The starting design is an 89-residue minibinder that sits with its second and third helices against a DUF2767 family protein from Morganellaceae.

Starting design: ETPEELFKRVDEAEAKFNDAMRRLPASEATLKRLLTVMYRSILNFANRVKDEIESSSDEDEGDLIAELTDRLRSKIRRMEETIDAALSN

Target, possibly one domain of the full protein: MNIERDAIYESVCQVVGRSVMLLNEKGYRITHKNISAILEEQRVNEESKHMIAIYSIAIDLIDK

This is the structural model for those sequences.
Amino acid sequence: MNIERDAIYESVCQVVGRSVMLLNEKGYRITHKNISAILEEQRVNEESKHMIAIYSIAIDLIDK
Amino acid sequence: ETPEELFKRVDEAEAKFNDAMRRLPASEATLKRLLTVMYRSILNFANRVKDEIESSSDEDEGDLIAELTDRLRSKIRRMEETIDAALSN
């Protein structure tokens, strides 16, 4: 069982979900490009090395 | 950028990943696992790019190859930036 992998997936989902809610709050269209762009913005402003990795994985999954 | 230059970049990313895994302490097990996920994504995507290049016989596919190359470079950059943050304390 990959308990740590499940926690990673949950964290990735959380940052993607927040990004979608933020786009919706600001009136932007919910698109792969807009989600990726806001995640990248969050990533470059992030100081936590673990969160930088989580944002990077999220962008990686969305940019497909 | 040529396919040879791109895959040299992938080799350099592997070296940087391996160096990070050696230098990060056991207490950073979660970060090491996160970096491994990122590195596996790079390898899988690099193989997809290689397969696409090898299946191409049409010179018009340059735009597709350029797009795939840019996406691979971005994946590598994000992993390397994560490594730099992890090691900069």

All structures and binding outcomes here are computed predictions, with nothing measured at the bench.

On binder helix 2, Leu34, Val37 and Met38 cover a largely nonpolar patch formed by target Ile8, His50, Ala53, Ser56 and Ile57. Helix 3 is more polar: its Lys75, Arg77 and Glu81 form salt bridges with target Asp60, Glu40 and Arg43, respectively, while Arg78 lies against target Arg43, Ser56 and Ile59. From a binder loop, Glu28 pairs with target Lys49. Each mutant is built on and compared with the reference, meaning the best design so far.

## Mutant 1: Arg33Lys

Arg33Lys, in binder helix 2, is predicted to disfavor binding. The arginine rests against target Ile8 and forms a salt bridge with Glu4, whereas the lysine holds no lasting contact. Since the charge is unchanged, arginine's longer reach and broad guanidinium group probably matter. The starting design remains the reference.

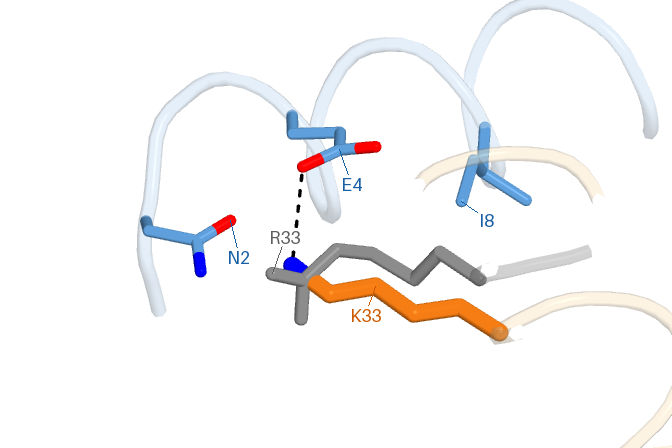
Arg33Lys near target Asn2, Glu4 and Ile8, with the old side chain in gray, the new one in orange and target residues in blue. In every panel, a dashed line is a polar contact in that particular model; the text goes by what most predictions agree on, which may be fewer bonds.

## Mutant 2: Val37Ile

The Val37Ile mutant is expected to bind more tightly than the reference. From helix 2, valine touches only target Ile57, while isoleucine also reaches Ile8, so the added carbon seems to fill out the nonpolar patch. Elsewhere, binder Arg78 gains a salt bridge with target Glu40, though it also nears the positive charge of target Arg43. Ile37 is carried forward.

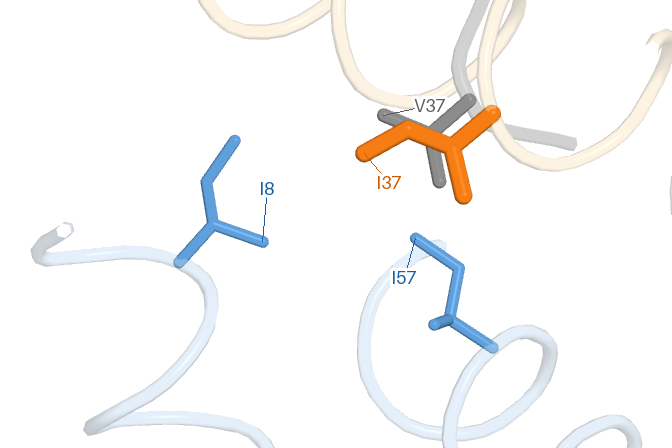
Val37Ile beside target Ile8 and Ile57.

## Mutant 3: Thr82Ser

Binding is next modelled for Thr82Ser, which helps. On helix 3, threonine sits against target Ala53, and serine only grazes target Ile52, Ala53 and Ser56. Dropping a methyl group while keeping the hydroxyl may ease crowding, but these light contacts do not explain the gain. Ser82 joins the reference.

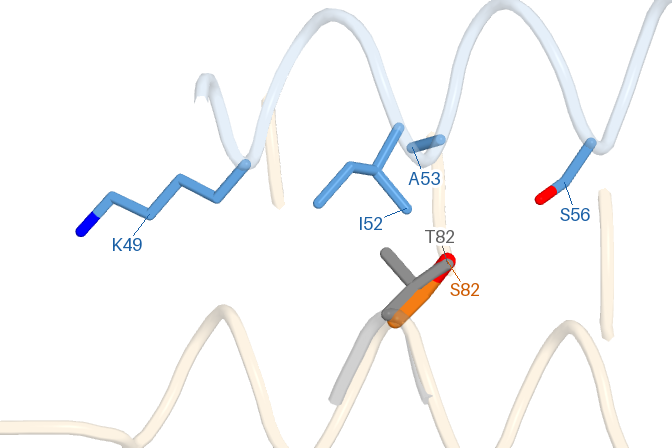
Thr82Ser with target Lys49, Ile52, Ala53 and Ser56.

## Mutant 4: Leu34Ile/Lys75Gln

One would expect Leu34Ile/Lys75Gln to bind far more weakly than the reference. Binder Leu34 nestles among target Ile8, His50, Ala53, Ile54 and Ile57, and isoleucine, which branches closer to the backbone, loses His50 and Ile54. On helix 3, Gln75 still touches target Asp60 but has no charge to form lysine's salt bridge. The hydrogen bond from binder Ser41 to that aspartate also goes. Either mutation could be responsible, and neither is kept.

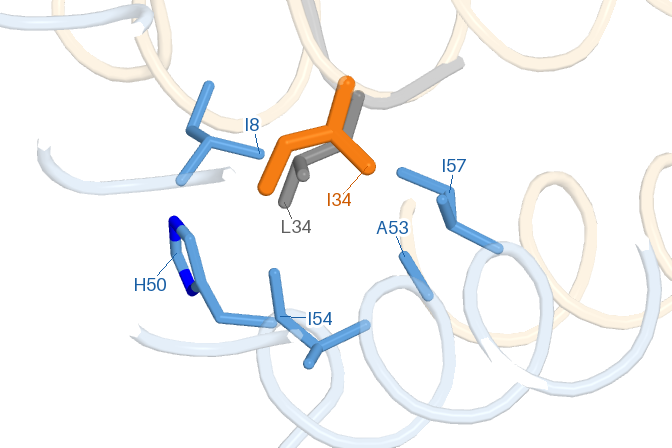
Leu34Ile among target Ile8, His50, Ala53, Ile54 and Ile57.

## Mutant 5: Leu34Gly

Leu34Gly likely makes a looser binder than the reference, by prediction. With no side chain, glycine only skims target Ile8 and Ile57, presumably leaving a gap where leucine was buried. Nearby, binder Thr30 moves from target His50 to Ile8, and binder Arg33 loses a salt bridge with target Asp6. Leu34 stays in the reference.

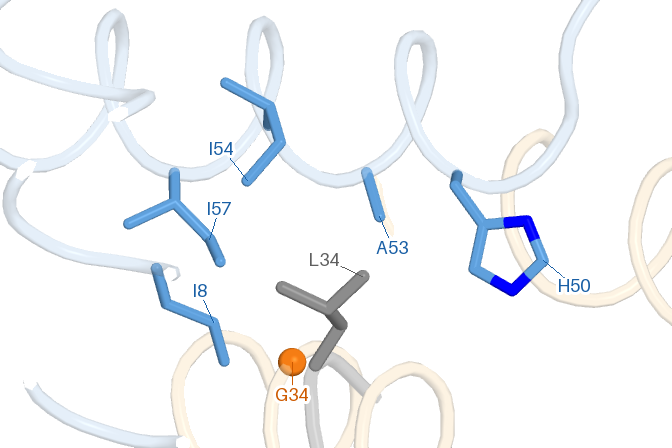
Leu34Gly with target Ile8, His50, Ala53, Ile54 and Ile57.

## Mutant 6: Leu34Met

Leu34Met, at the same helix 2 site, favors binding in the computed complex. Methionine meets the same target residues as leucine: Ile8, His50, Ala53, Ile54 and Ile57. Its flexible, unbranched chain may simply fit their shape better. Around it, binder Glu28 gains a hydrogen bond to target His50, binder Thr30 trades His50 for target Ile8, and binder Ser41 loses its hydrogen bond to target Asp60. This mutant becomes the reference.

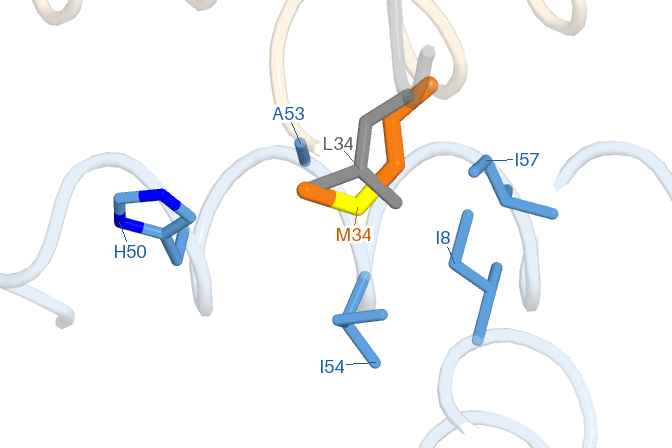
Leu34Met amid target Ile8, His50, Ala53, Ile54 and Ile57.

## Mutant 7: Glu28Asp/Met34Ile

As modelled, Glu28Asp/Met34Ile should bind much less tightly than the reference. In the binder loop, the shorter Asp28 keeps the salt bridge with target Lys49 but loses the hydrogen bond to His50. Binder Ile34 also lets go of that histidine while retaining the rest of the patch, and binder Arg78 loses a salt bridge with target Asp60. Withdrawal from His50 is a plausible cause, though the two mutations cannot be separated. Both are dropped.

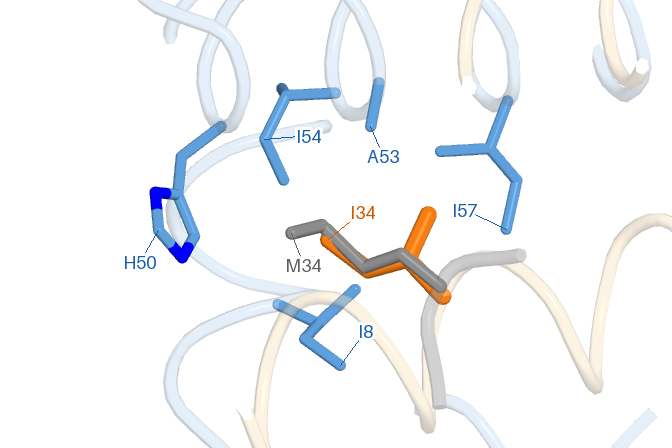
Met34Ile alongside target Ile8, His50, Ala53, Ile54 and Ile57.

## Mutant 8: Lys75Tyr

Binding is computed for Lys75Tyr, which hurts it badly. In the reference, this helix 3 lysine pairs with target Asp60. The mutant cannot be placed reliably on the target, so its contacts are unknown, but a bulky neutral ring is probably a poor substitute for a flexible cation beside a carboxylate. The reference is unchanged.

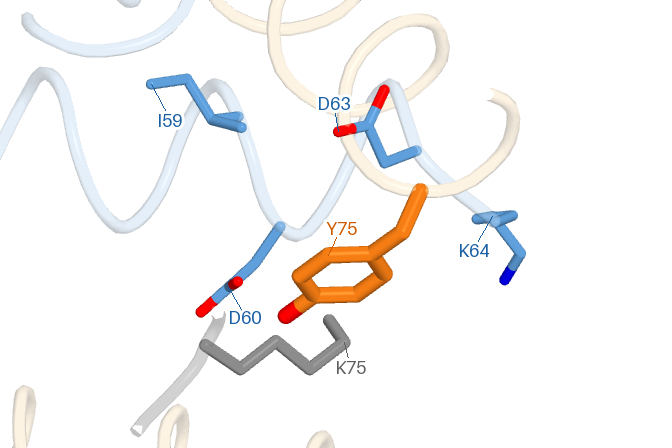
Lys75Tyr laid onto the reference pose, with target Ile59, Asp60, Asp63 and Lys64.

## Mutant 9: Lys75Glu

Lys75Glu would be expected to bind much more weakly than the reference. It puts a negative charge where lysine bridges to target Asp60, and no dependable binding arrangement emerges. Repulsion may contribute, although neutral tyrosine also fares badly, which points to the missing positive charge as the shared problem. The mutation is discarded.

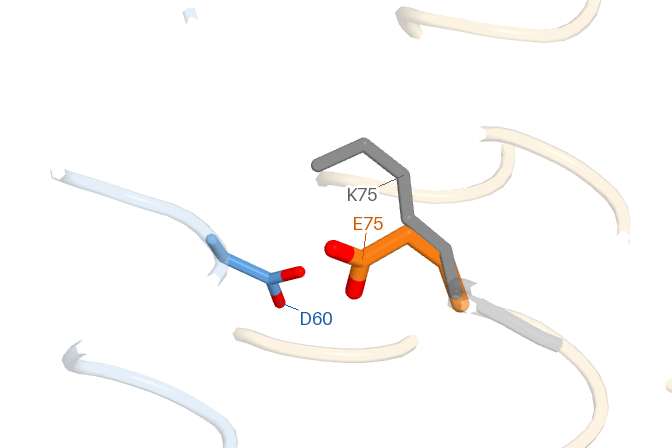
Lys75Glu overlaid on the reference pose beside target Asp60.

## Mutant 10: Ala86Val

Ala86Val is predicted to make the binder looser than the reference. Near the end of helix 3, alanine just brushes target Lys49, and valine presses on it more fully. However, binder Ala85 loses its own contact with that lysine, and binder Glu28 loses its hydrogen bond to target His50. The extra bulk may disturb this edge of the interface more than it adds. Ala86 is retained.

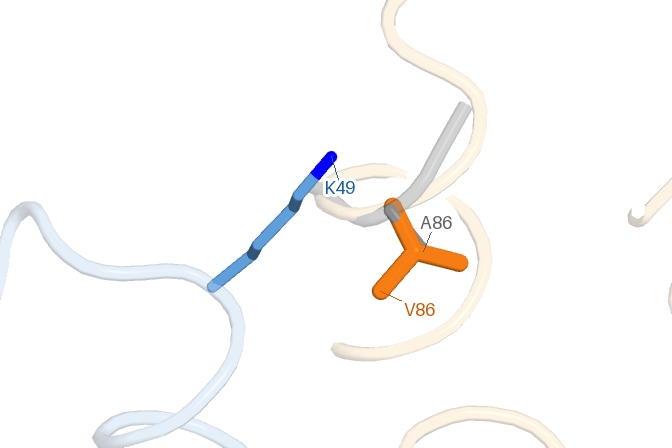
Ala86Val next to target Lys49.

## Mutant 11: Leu31Arg

Leu31Arg, early in binder helix 2, strongly disfavors predicted binding. Leucine lies along target Lys49, whereas arginine finds no stable partner. The binder shifts, its Glu28 separates from target Lys49 and His50, and its Met38 leaves target Ser56. A lysine's hydrocarbon stem suits a nonpolar neighbour, while its charged tip probably repels arginine. The reference keeps Leu31.

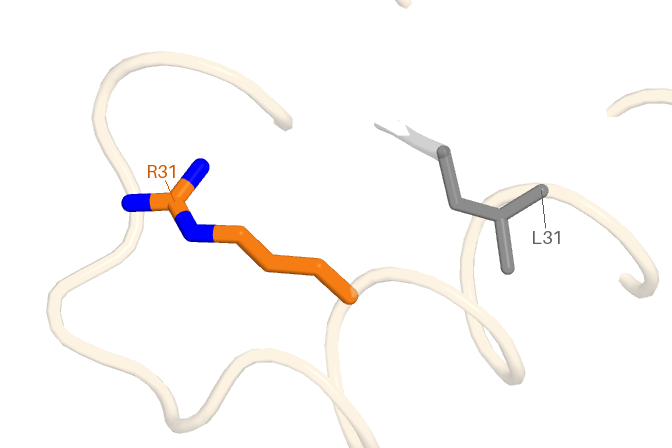
Leu31Arg with the reference binder laid onto the mutant's pose, and no target residue near enough to draw.

## Mutant 12: Arg78Pro

The Arg78Pro mutant is expected to bind far less tightly than the reference. Arginine stretches across target Arg43, Ser56 and Ile59 and forms a salt bridge with Asp60. Proline maintains none of this, and the binder adopts a different pose. Lacking a backbone amide hydrogen, proline may also distort helix 3, so the loss need not come from the missing contacts alone. Arg78 stays.

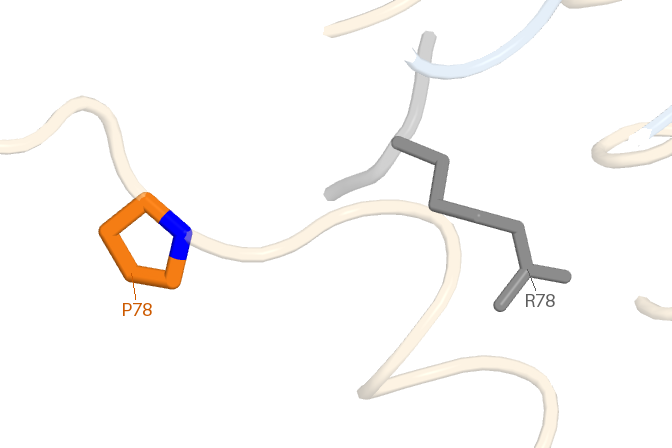
Arg78Pro with the reference binder superposed on the mutant's pose, and no target residue within drawing range.

## Mutant 13: Arg48Tyr

Binding is modelled for Arg48Tyr, which neither helps nor hurts appreciably. This helix 2 arginine makes only glancing contact with target Lys64, and tyrosine makes no consistent contact, while binder Arg71 comes to rest on that lysine. The position appears too peripheral to matter much. The reference stands.

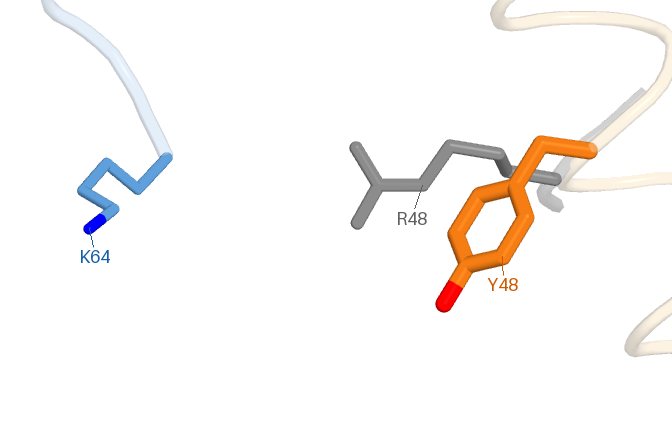
Arg48Tyr near target Lys64.

## Mutant 14: Ala85Leu

One would expect Ala85Leu to bind about as tightly as the reference. On helix 3, alanine contacts target Lys49, and leucine reaches Ile52 instead. Binder Ser41 gains contact with target Asp60, while binder Glu28 loses its hydrogen bond to target His50. These exchanges seem to cancel, and Ala85 is kept.

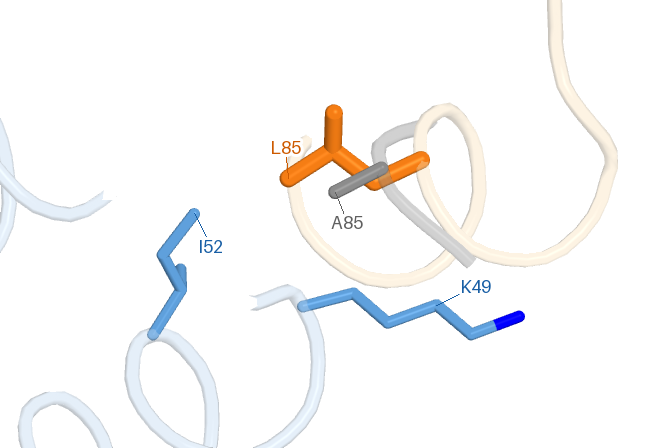
Ala85Leu with target Lys49 and Ile52.

## Mutant 15: Ile37Val

Ile37Val makes a much looser binder than the reference in the prediction. Isoleucine sits on target Ile57, but with valine the binder shifts, position 37 meets target Cys13, and binder Arg33 leaves target Ile8. This reversal of mutant 2 supports the value of the extra carbon. The loss exceeds the earlier gain, perhaps because the binder now carries Met34 and Ser82. Ile37 remains.

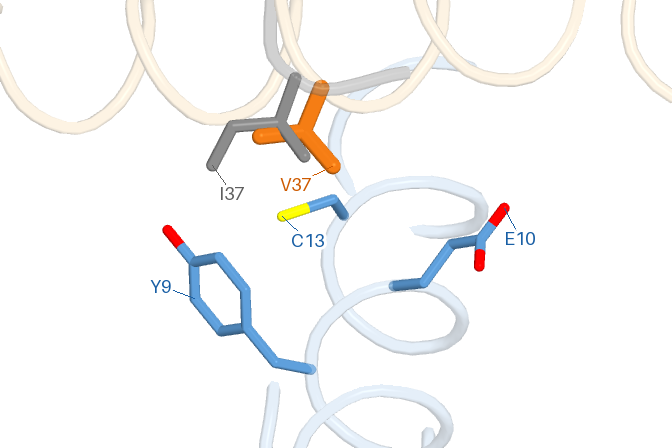
Ile37Val with the reference binder laid onto the mutant's pose, showing target Tyr9, Glu10 and Cys13.

## Mutant 16: Met38Leu/Lys75Arg

Met38Leu/Lys75Arg, spanning both interface helices, is predicted to favor binding. Leu38 keeps methionine's contact with target Ser56 and exchanges Ala53 for Ile57. Arg75 gives up lysine's salt bridge with target Asp60, instead lying against that residue and hydrogen bonding to the backbone of target Asp60 and Asp63. Binder Ser41 regains its hydrogen bond to Asp60, and binder Arg71 adds a salt bridge with Asp63.

Arginine may suit this acidic stretch because it remains positive while spreading hydrogen bonds more widely. Neither mutation is tested alone, so the credit belongs to the pair, and both enter the reference.

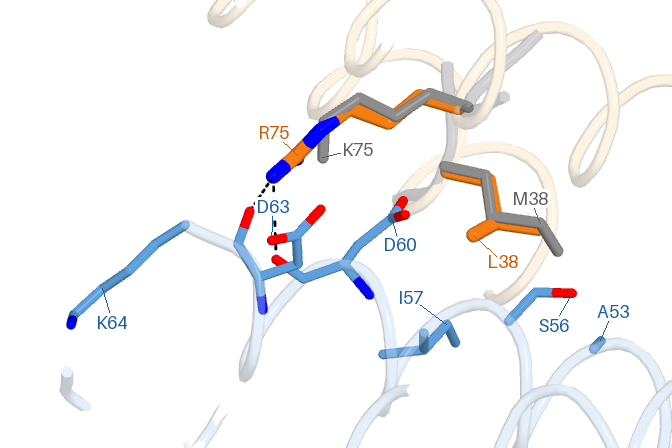
Met38Leu/Lys75Arg with target Ala53, Ser56, Ile57, Asp60, Asp63 and Lys64.

## Mutant 17: Met34Gln/Glu81Phe

By prediction, Met34Gln/Glu81Phe should bind far less tightly than the reference. Met34 fills the patch around target Ala53, and Glu81 on helix 3 pairs with target Arg43. The mutant has no trustworthy placement from which to read new contacts. Burying a polar amide among nonpolar residues could be costly, as could removing the salt bridge. Neither mutation is adopted.

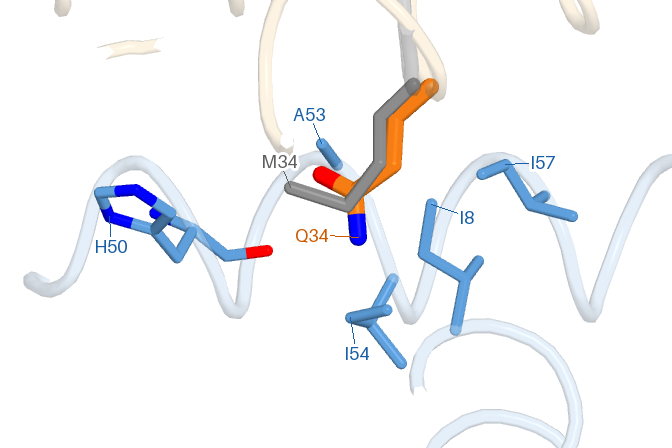
Met34Gln laid onto the reference pose among target Ile8, His50, Ala53, Ile54 and Ile57.

## Mutant 18: Arg75His

Binding is computed for Arg75His, which hurts it greatly. Arginine reaches the backbone of target Asp60 and Asp63, but with histidine the binder's position becomes uncertain. Histidine is shorter and mostly uncharged at neutral pH, so the result fits a need for a long, positive side chain here. Arg75 is retained.

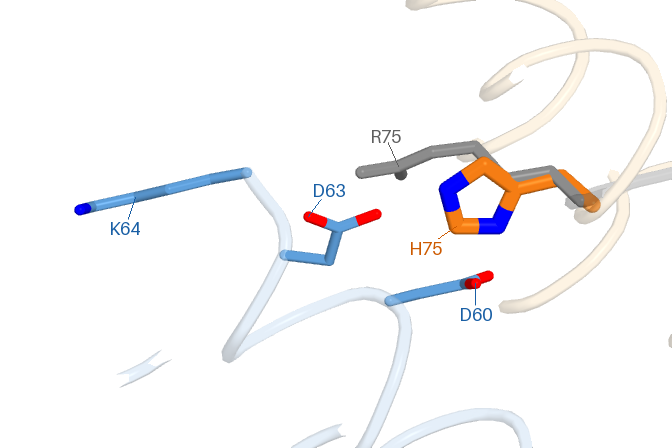
Arg75His overlaid on the reference pose with target Asp60, Asp63 and Lys64.

## Mutant 19: Arg78Gln/Ala85Trp

One would expect Arg78Gln/Ala85Trp to bind much more weakly than the reference. Binder Arg78 bridges target Glu40 and Asp60 while lying across Arg43, Ser56 and Ile59, and binder Ala85 touches target Lys49. No reliable complex emerges for the mutant. Glutamine cannot form those salt bridges, and tryptophan may be too large even where leucine is tolerated, but their separate effects are unknown. The reference holds.

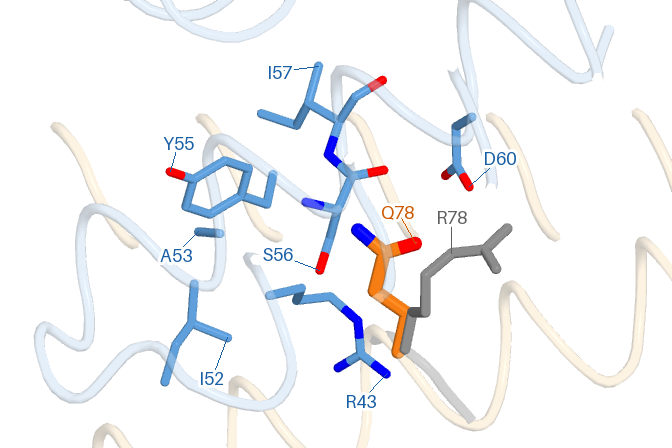
Arg78Gln laid onto the reference pose with target Arg43, Ile52, Ala53, Tyr55, Ser56, Ile57 and Asp60.

## Final design

The best design is mutant 16, carrying Leu34Met/Val37Ile/Met38Leu/Lys75Arg/Thr82Ser. It is predicted to bind far better than the start, and its interface is modelled with confidence.

Final sequence: ETPEELFKRVDEAEAKFNDAMRRLPASEATLKRMLTILYRSILNFANRVKDEIESSSDEDEGDLIAELTDRLRSRIRRMEESIDAALSN

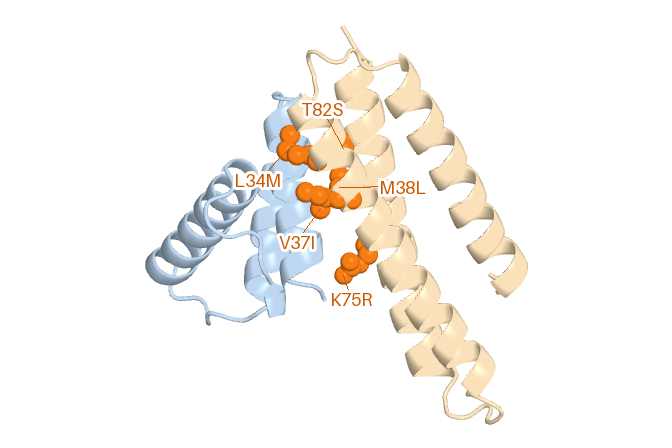
The final complex, with the target in pale blue, the binder in pale orange and side chains that differ from the start as orange spheres.

## What this target wants

On binder helix 2, the predictions favor well-fitted nonpolar side chains: methionine at 34 among target Ile8, His50, Ala53, Ile54 and Ile57, isoleucine at 37 across target Ile8 and Ile57, and leucine at 31 against target Lys49. At 33, arginine is preferred to lysine and ends up paired with target Asp6.

On helix 3, they favor long, positive side chains at 75 and 78, facing target Asp60 and the acidic residues Asp63 and Glu40. Binder Arg75 does best in combination with Leu38. Small residues suit binder positions 82 and 86, with Ser82 hydrogen bonding to target Ser56 in the final complex. Binder Glu28 and Glu81 complement target Lys49 and Arg43, though neither is tested alone.

The predictions argue against neutral or acidic replacements at binder position 75, proline at 78, arginine at 31, glycine at 34 and valine at 37 or 86. Isoleucine and glutamine at 34 are suspect, but appear only in double mutants. Tyrosine at 48 and leucine at 85 are tolerated without predicted benefit.